The target is a DUF3768 domain-containing protein from a Hyphomicrobiales bacterium.

Target sequence: MEQLNYKIAQLNDECRQSGGRIGRLMLTEGFKVTFPIVDIAEINELVATYNDFNEENDPHSEHDMGFFDYQNYKIIWRIDYYDIDLNYRSEDPSNSQITTRVLTIMLASNY

Starting nanobody, numbered sequentially along the chain: EVQLVESGGGVVQPGGSLRLSCVASRITSRLLMMAWYRQTPGNQRDWLATITYDGKTKYADSVKGRFTVSRDNAKNTVYLQMNSLRPEDTALYYCRDLVYDYWGQGTLVTVSS

Structure prediction before any mutation:
């Protein structure tokens, strides 16, 4: 049996499900100017409850990116791993004591 | 609107190699997550490989070790290098943009002696 219990996926799920409170939430300018505040809140909730991971769209089973439709738009969310100071990439994404997870929500068209 | 065009298909002997290309028409968009599939008559499309925007790859067991997916972001192109081809690899090969769910028209690969 392939081992699917990755610490990275667990930490990414915690960050995403918290809406980026465990970590940092970034909403891109294109996303913010496209939607009223009520839609932004609903999209944030859809990101927090996202679970559409499979072999085809999550090849390393890290749970670090996803996408879904909202109205006529394609929404992308992703988690990036930085050091505590947000200056460089994290040296060990599985170590939450040296890693800041940044959850970014954007429009696919702005990527 | 993204249009995907596959090319590079053809007829090859068993044990041979082919390199397929998938070019996206929207040059201003990056290829975020792309996959290759193949289809034989009367069957559903089979997933073969995925490549992410940052280069992570995964392969179906049936092609692992023989096929390699790669990308060239400057050319907005994804490739499928197929080595050690077998008659059962004969199929219509498609690329797919997993984010927008766009498909190409397909390119035919025939492996026969």
């Amino acid at each position: 049996m392939e081992q699917l219990n990755y610490k990275i996926a667990q930490l990414n799920d915690e960050c995403r499900q918290s809406g980026g409170r465990i970590g940092r939430l970034m909403l891109t300018e294109g996303f913010k100017v496209t939607f009223p505040i009520v839609d932004i809140a609903e999209i944030n909730e859809l990101v927090a409850t996202y679970n559409d991971f499979n072999e085809e769209n999550d090849p390393h089973s890290e749970h670090d990116m996803g996408f879904f439709d909202y109205q006529n738009y394609k929404i992308i969310w992703r988690i990036d791993y930085y050091d505590i100071d947000l200056n460089y990439r994290s040296e060990d994404p599985s170590n939450s004591q040296i890693t800041t997870r940044v959850l970014t929500i954007m429009l696919a068209s702005n990527y | 609107e993204v249009q995907l065009v596959e090319s590079g298909g053809g007829v090859v002997q068993p044990g041979g190699s082919l390199r397929l290309s998938c070019v996206a028409s929207r040059i201003t968009s990056r290829l975020l997550m792309m996959a290759w599939y193949r289809q034989t008559p009367g069957n559903q499309r089979d997933w073969l490989a995925t490549i992410t925007y940052d280069g992570k790859t995964k392969y179906a067991d049936s092609v692992k070790g023989r096929f390699t997916v790669s990308r060239d972001n400057a050319k907005n192109t994804v490739y499928l290098q197929m080595n050690s081809l077998r008659p059962e690899d004969t199929a219509l090969y498609y690329c797919r943009d997993l984010v927008y769910d766009y498909w190409g028209q397909g390119t035919l690969v025939t492996v026969s002696s």

Every structure and binding outcome here is a prediction from a modeled interface, not a measurement.

Is it correct to say that the nanobody variant with Y53I and K56N outperforms the incumbent, the best design so far, in predicted binding? No, it is on par, and the starting design stays. In CDR2, Tyr53 packs against the target's Met65, Arg78 and Tyr111, while the smaller isoleucine reaches only Tyr111. Asn56 keeps the lysine's contact with the target's His60 but loses its salt bridges to Glu62 and Asp64. Two gains may offset this: the binder's Arg30 hydrogen-bonds to the backbone of the target's Tyr111, and its Asp54 pairs with the target's Arg78.

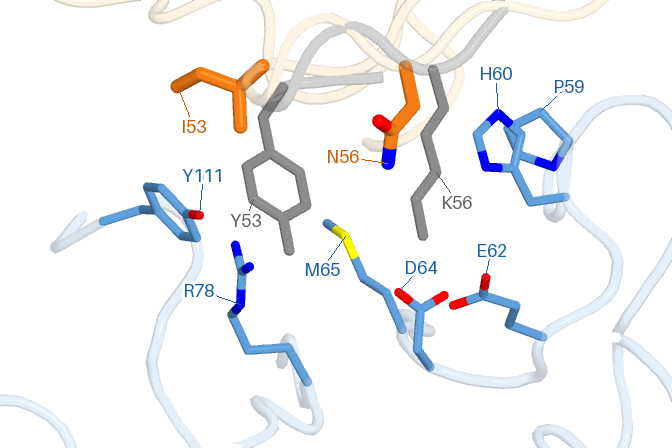
Y53I and K56N near the target's His60, Glu62, Asp64, Met65, Arg78 and Tyr111, with old side chains gray, new ones orange and target residues blue. Here and below, any dashes link polar atoms that lie close in one sampled model; some don't hold up in repeat predictions, and the text doesn't count them.

Does R30Q raise, lower or preserve predicted binding? It lowers it. Arginine and glutamine at this CDR1 position both rest against Tyr111, the target's last residue. The mutation removes a positive charge and shortens the side chain, but the contacts do not explain the decline.

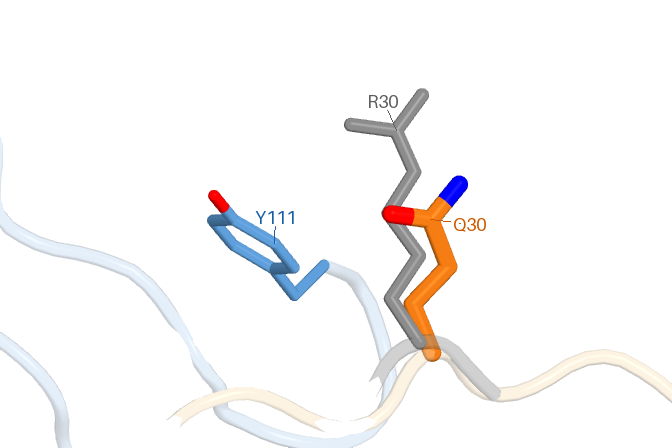
R30Q beside the target's Tyr111.

Do Y53W and K56N together strengthen modeled binding? No, it gets much weaker, and no reliable pose emerges. Tryptophan puts a larger ring where tyrosine meets the target's Met65, Arg78 and Tyr111, and asparagine removes the charge facing Glu62 and Asp64. Since K56N is tolerated alongside isoleucine, size at position 53 may matter, though this pair cannot show that tryptophan is harmful by itself.

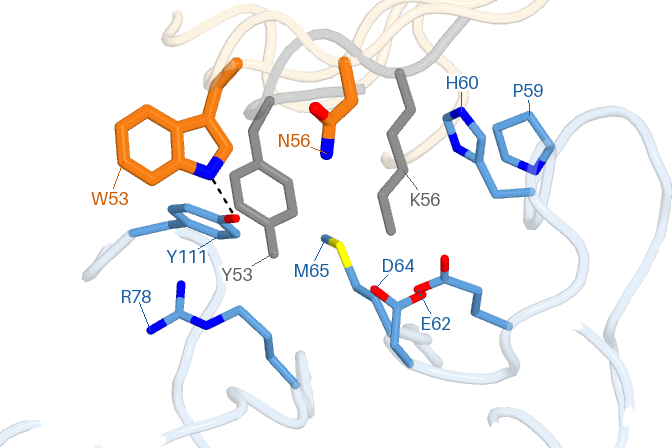
Y53W and K56N with the target's His60, Glu62, Asp64, Met65, Arg78 and Tyr111.

Is the variant with L32P and L98V predicted to bind more strongly? No, it appears to bind far more weakly, with no dependable placement on the target. Leu32 in CDR1 makes hydrophobic contact with the target's Ile76 and Tyr111, whereas Leu98 in CDR3 only grazes Glu56, Asn57 and Phe67. Proline could shrink the former contact and distort CDR1, but the two mutations are not separated.

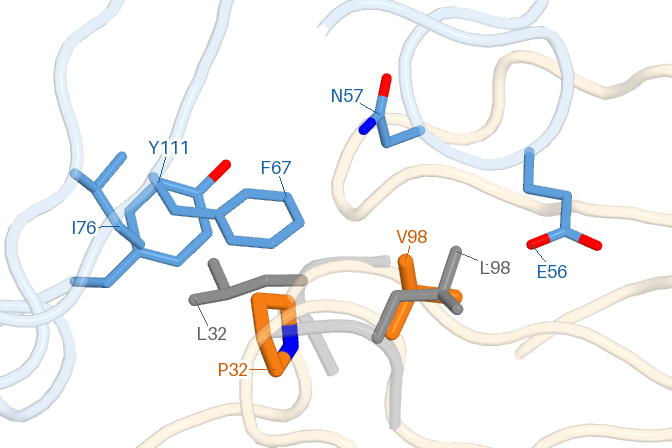
L32P and L98V near the target's Glu56, Asn57, Phe67, Ile76 and Tyr111.

Are L98F and Y100V a predicted upgrade over the incumbent? No, they are a sideways move and are not kept. In CDR3, Phe98 settles against the target's Glu56 and Phe67, which leucine hardly reaches. Val100 merely brushes the target's Lys74, giving up tyrosine's contact with Ala108 and its hydrogen bond to the Ser109 backbone. The binder also loses Arg96's salt bridge to Glu56 and Val99's packing against Lys74, so gains and losses plausibly cancel.

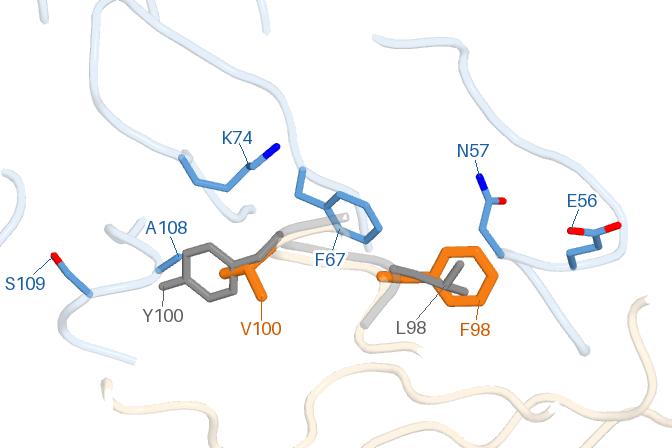
L98F and Y100V with the target's Glu56, Phe67, Lys74, Ala108 and Ser109.

Is it fair to say that K58M outperforms the incumbent in modeled binding? No, it underperforms badly, leaving the pose uncertain. Lys58 in CDR2 lies against Glu55 and Pro59 in an acidic loop of the target. Methionine has a similar length but no charge, which suggests that this spot needs a positive or polar tip as well as a chain to pack.

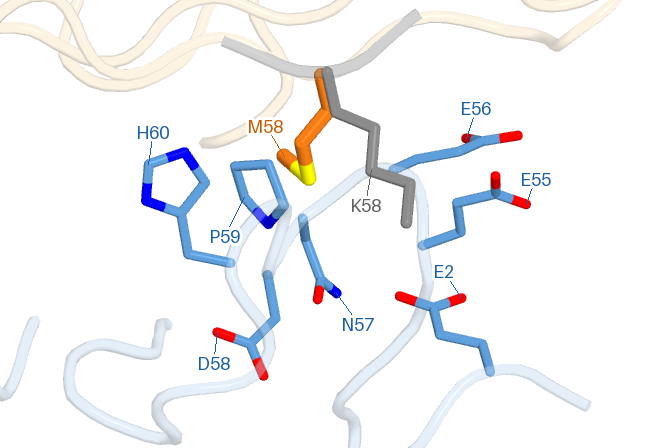
K58M laid onto the incumbent's pose, near the target's Glu55, Asp58 and Pro59.

Does M33D raise, lower or preserve computed binding? It lowers it sharply, and the complex has no trustworthy pose. Met33 in CDR1 fits against the target's Asn57, Met65 and Phe67, a largely nonpolar patch. Aspartate is probably too short to fill that space, and burying its charge would be costly.

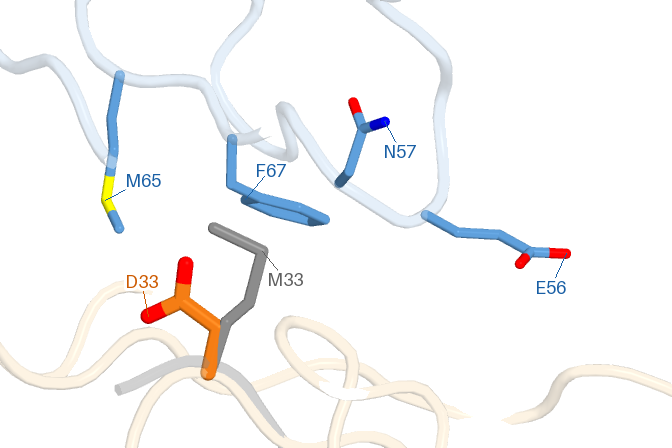
M33D laid onto the incumbent's pose, with the target's Asn57, Met65 and Phe67.

Does M33Q strengthen predicted binding? No, binding gets much weaker, again without a settled pose. Glutamine is neutral and close to methionine in length, so charge and reach cannot be the whole explanation. Both substitutions are polar, which suggests that the target's Met65 and Phe67 favor a hydrophobic partner.

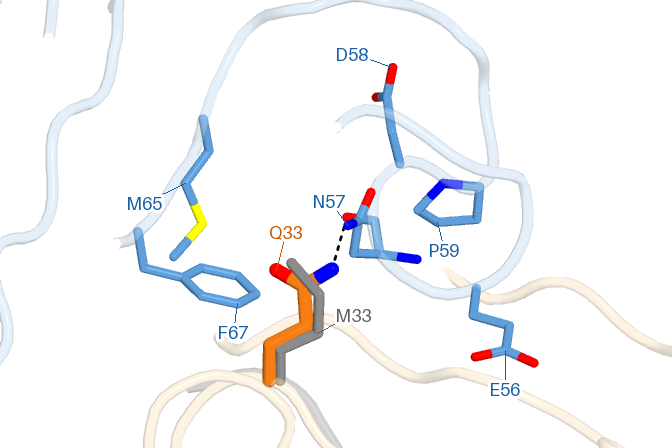
M33Q among the target's Asn57, Met65 and Phe67.

Is the V99E variant predicted to bind more strongly? No, it appears far weaker and cannot be placed with confidence. Val99 in CDR3 sits against the target's strand residues Phe67 and Lys74, and its backbone hydrogen-bonds to Lys74. Glutamate might seem a natural partner for that lysine, but it likely spoils a close nonpolar fit beside the phenylalanine.

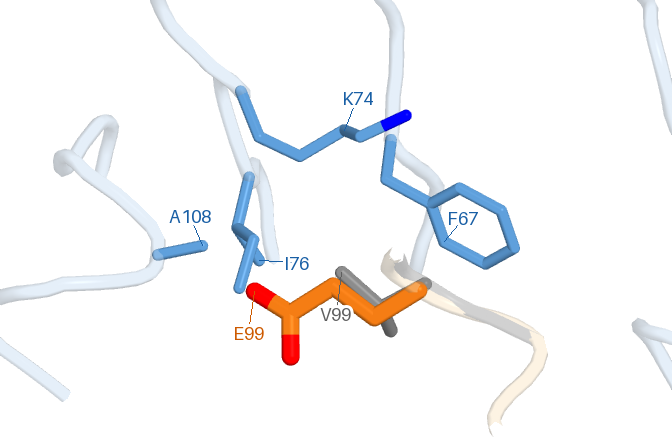
V99E laid onto the incumbent's pose, near the target's Phe67, Lys74 and Ile76.

Are T50N and Y53R an upgrade for modeled binding? No, they are a steep downgrade, with no credible pose. Thr50 in CDR2 packs against the target's Glu56 and hydrogen-bonds to its backbone, a geometry that asparagine may not reproduce. Arg53 would replace an aromatic ring with a positive charge near the target's own Arg78. Either change could be responsible.

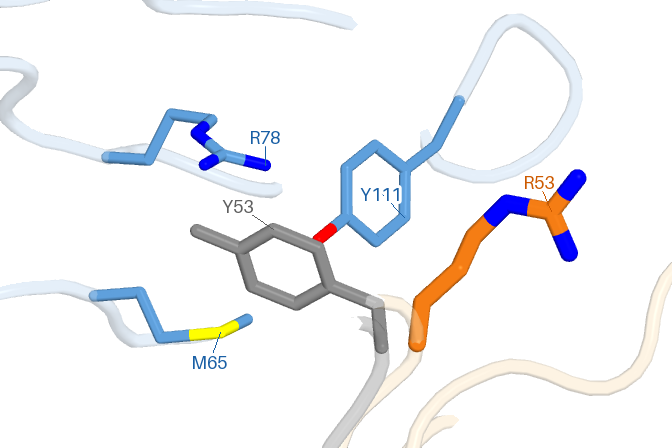
Y53R with the target's Met65, Arg78 and Tyr111.

Is it correct to say that K56N alone outperforms the incumbent in predicted binding? No, it falls far short, and its placement is unreliable. Neutral asparagine cannot replace the lysine's salt bridges to the target's Glu62 and Asp64. This mutation could therefore account for the earlier result with Y53W. It also suggests that Y53I compensates for it, so the cost of losing the lysine seems to depend on nearby residues.

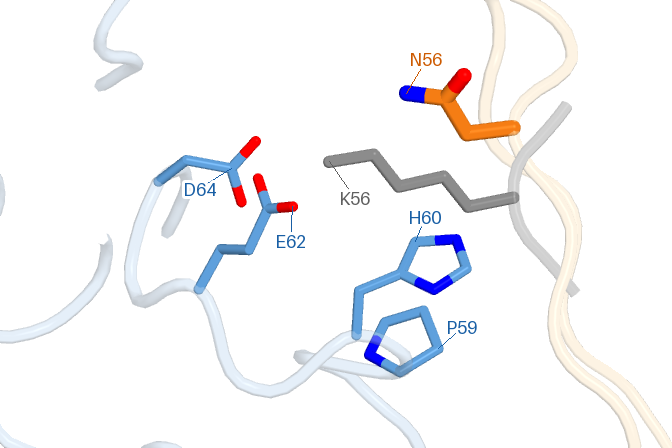
K56N facing the target's Pro59, His60, Glu62 and Asp64.

Do K56Y and K58Y raise, lower or preserve predicted binding? They lower it greatly, and no convincing pose remains. Two bulky neutral rings replace the CDR2 lysines that face the target's acidic loop, from Glu55 to Asp64. Their separate effects are unknown, but the result agrees with the single mutations that neutralize either lysine.

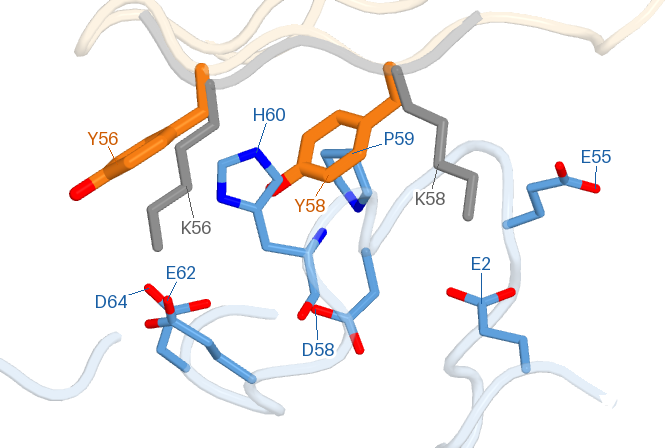
K56Y and K58Y laid onto the incumbent's pose, along the target's Glu55, Pro59, His60, Glu62 and Asp64.

Does V99Y strengthen computed binding? No, it becomes much weaker, with the pose in doubt. Tyrosine could in principle stack on the target's Phe67, but the binder's backbone at this position is already held close to the target's Lys74. Taken with V99E, this points to a tight space that suits a compact nonpolar side chain.

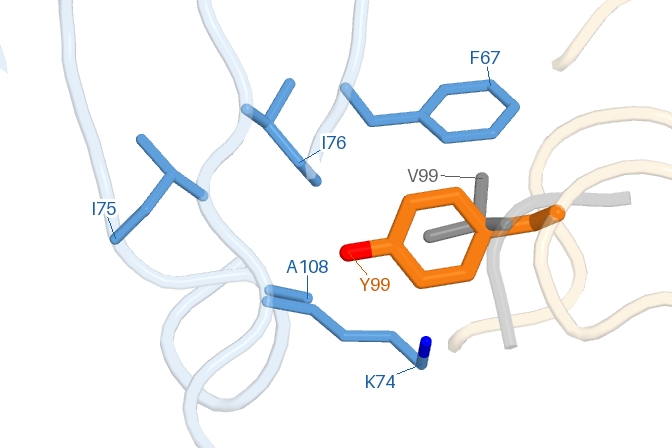
V99Y beside the target's Phe67, Lys74 and Ile76.

Is the K58R variant predicted to bind more strongly? Yes, it appears to, and it becomes the incumbent. Arginine keeps lysine's positive charge and its packing against the target's Glu55 and Pro59, and adds a hydrogen bond to the Pro59 backbone. Its broad guanidinium group offers more hydrogen-bond donors, which likely suits this loop. The improvement comes even though the binder's Arg96 loses its salt bridge to the target's Glu56.

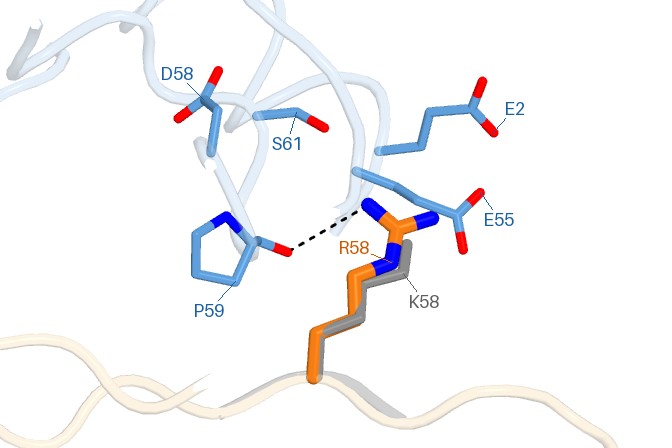
K58R with the target's Glu55, Asp58, Pro59 and Ser61.

Are S29I and V99Y a predicted upgrade over the incumbent, which now carries K58R? No, they are a large downgrade and yield no reliable pose. Ser29 in CDR1 only skims the target's Ala108 and Tyr111. Any packing that isoleucine might add there does not rescue a design with tyrosine at position 99, the likelier cause given its earlier result alone.

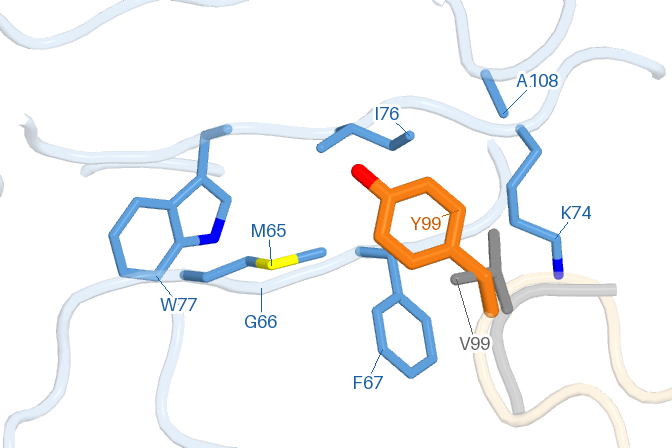
V99Y laid onto the incumbent's pose, near the target's Phe67, Lys74 and Ile76.

Is it fair to say that K56D outperforms the incumbent in modeled binding? No, it underperforms. Aspartate still touches the target's His60 but brings a negative charge toward Glu62 and Asp64, in place of lysine's salt bridges. The binder also loses Leu32's contact with Ile76 and Arg58's hydrogen bond to Pro59. Elsewhere, its Arg30 bonds to the Tyr111 backbone, its Arg96 regains Glu56, and its Asp54 trades a close approach to Asp64 for a salt bridge with Arg78. These gains are apparently not enough.

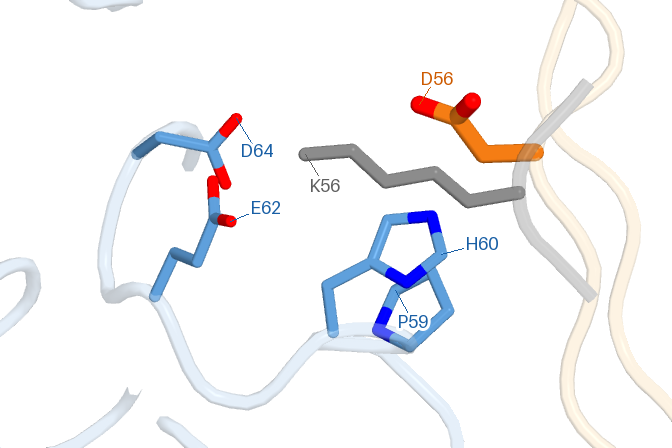
K56D facing the target's His60, Glu62 and Asp64.

Does K56S raise, lower or preserve predicted binding? It lowers it. Serine retains contact with the target's His60 but forms no salt bridges. Binding is predicted to decline even though the binder's Arg96 again pairs with the target's Glu56 and its Asp54 no longer crowds the like-charged Asp64. With asparagine, aspartate and serine each falling short as single mutations, the missing positive charge is the likeliest common cause.

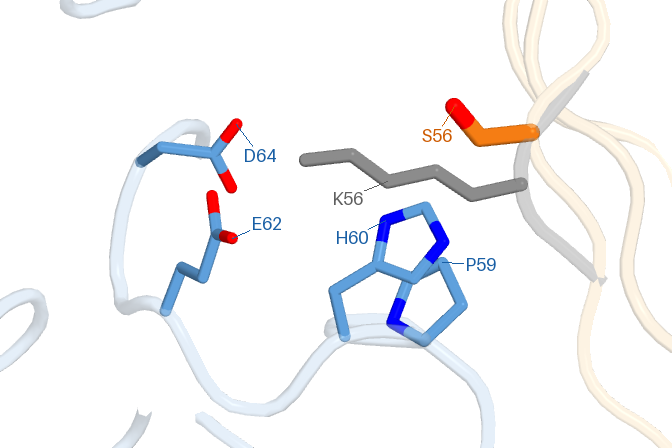
K56S near the target's His60, Glu62 and Asp64.

Do R30P and T57I strengthen modeled binding? Yes, they do, and both join K58R in the new incumbent. Pro30 rests against the target's Tyr111, as arginine does. In CDR2, Ile57 only grazes the target's Pro59 and His60, much like the incumbent's threonine. The binder's Asp54 is no longer close to the target's Asp64, which may ease repulsion, and proline may stiffen CDR1. The direct contacts explain little, and neither mutation can be credited alone.

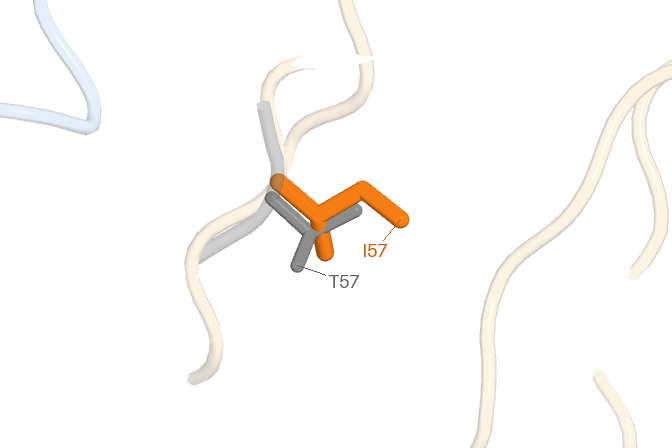
T57I, with no target residue close enough to be drawn.

Is the variant with I57T and Y100L predicted to bind more strongly? No, it appears weaker, and the incumbent stays. The restored Thr57 makes a backbone hydrogen bond to the target's His60. In the incumbent, Tyr100 lies against the target's Lys74, whereas leucine has only glancing contact with Lys74 and Ala108. The binder's Val99 shifts its packing from Lys74 to Ile76, and framework residue Tyr37 stops packing against the target's Glu56. Looser packing may explain the decline, but either mutation could contribute.

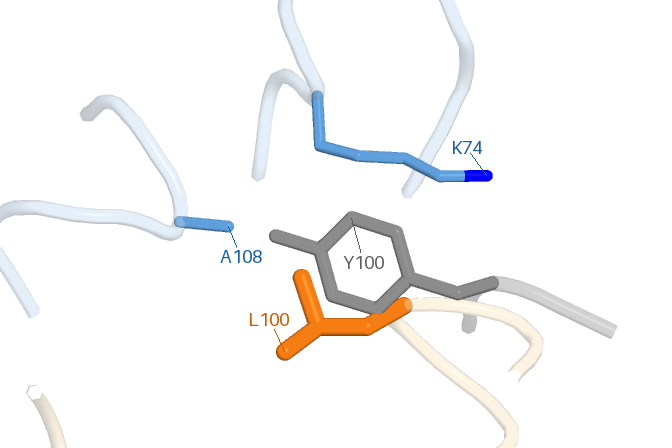
Y100L beside the target's Lys74 and Ala108.

The best design overall carries R30P, T57I and K58R, and is predicted to bind far better than the starting nanobody, with a confidently modeled interface.

Final sequence: EVQLVESGGGVVQPGGSLRLSCVASRITSPLLMMAWYRQTPGNQRDWLATITYDGKIRYADSVKGRFTVSRDNAKNTVYLQMNSLRPEDTALYYCRDLVYDYWGQGTLVTVSS

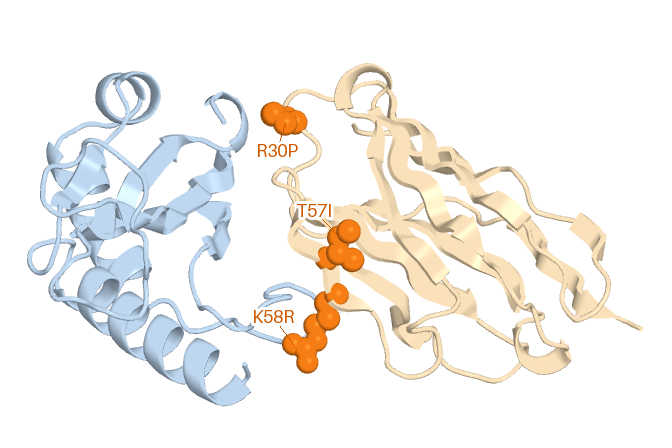
The whole final complex, with the target pale blue, the binder pale orange and the side chains that differ from the start as orange spheres.

For this target, the predictions favor positive charge along its acidic loop. In the final model, the binder's Lys56 packs against the target's His60 and pairs with Asp64, while its Arg58 lies along Pro59, pairs with Glu55 and hydrogen-bonds to Ser61. The target's Glu56 is held by the binder's Tyr37, Trp47, Thr50 and Arg96, though none of these is tested alone.

On the target's strands, the predictions favor well-fitted hydrophobic side chains: the binder's Met33 and compact Val99 against Phe67, and, on less direct evidence, its Leu32 against Ile76. The binder's Pro30, Leu32 and Tyr53 cover the target's Tyr111, and its Tyr100 meets Lys74. Positions 53, 98 and 100 tolerate some paired changes without a predicted gain, while Pro30 and Ile57 are supported only as a pair.

The changes to avoid, by these predictions, are neutral or acidic residues at binder position 56, loss of the charge at 58, glutamine at 30, polar residues at 33, and bulky or charged residues at 99.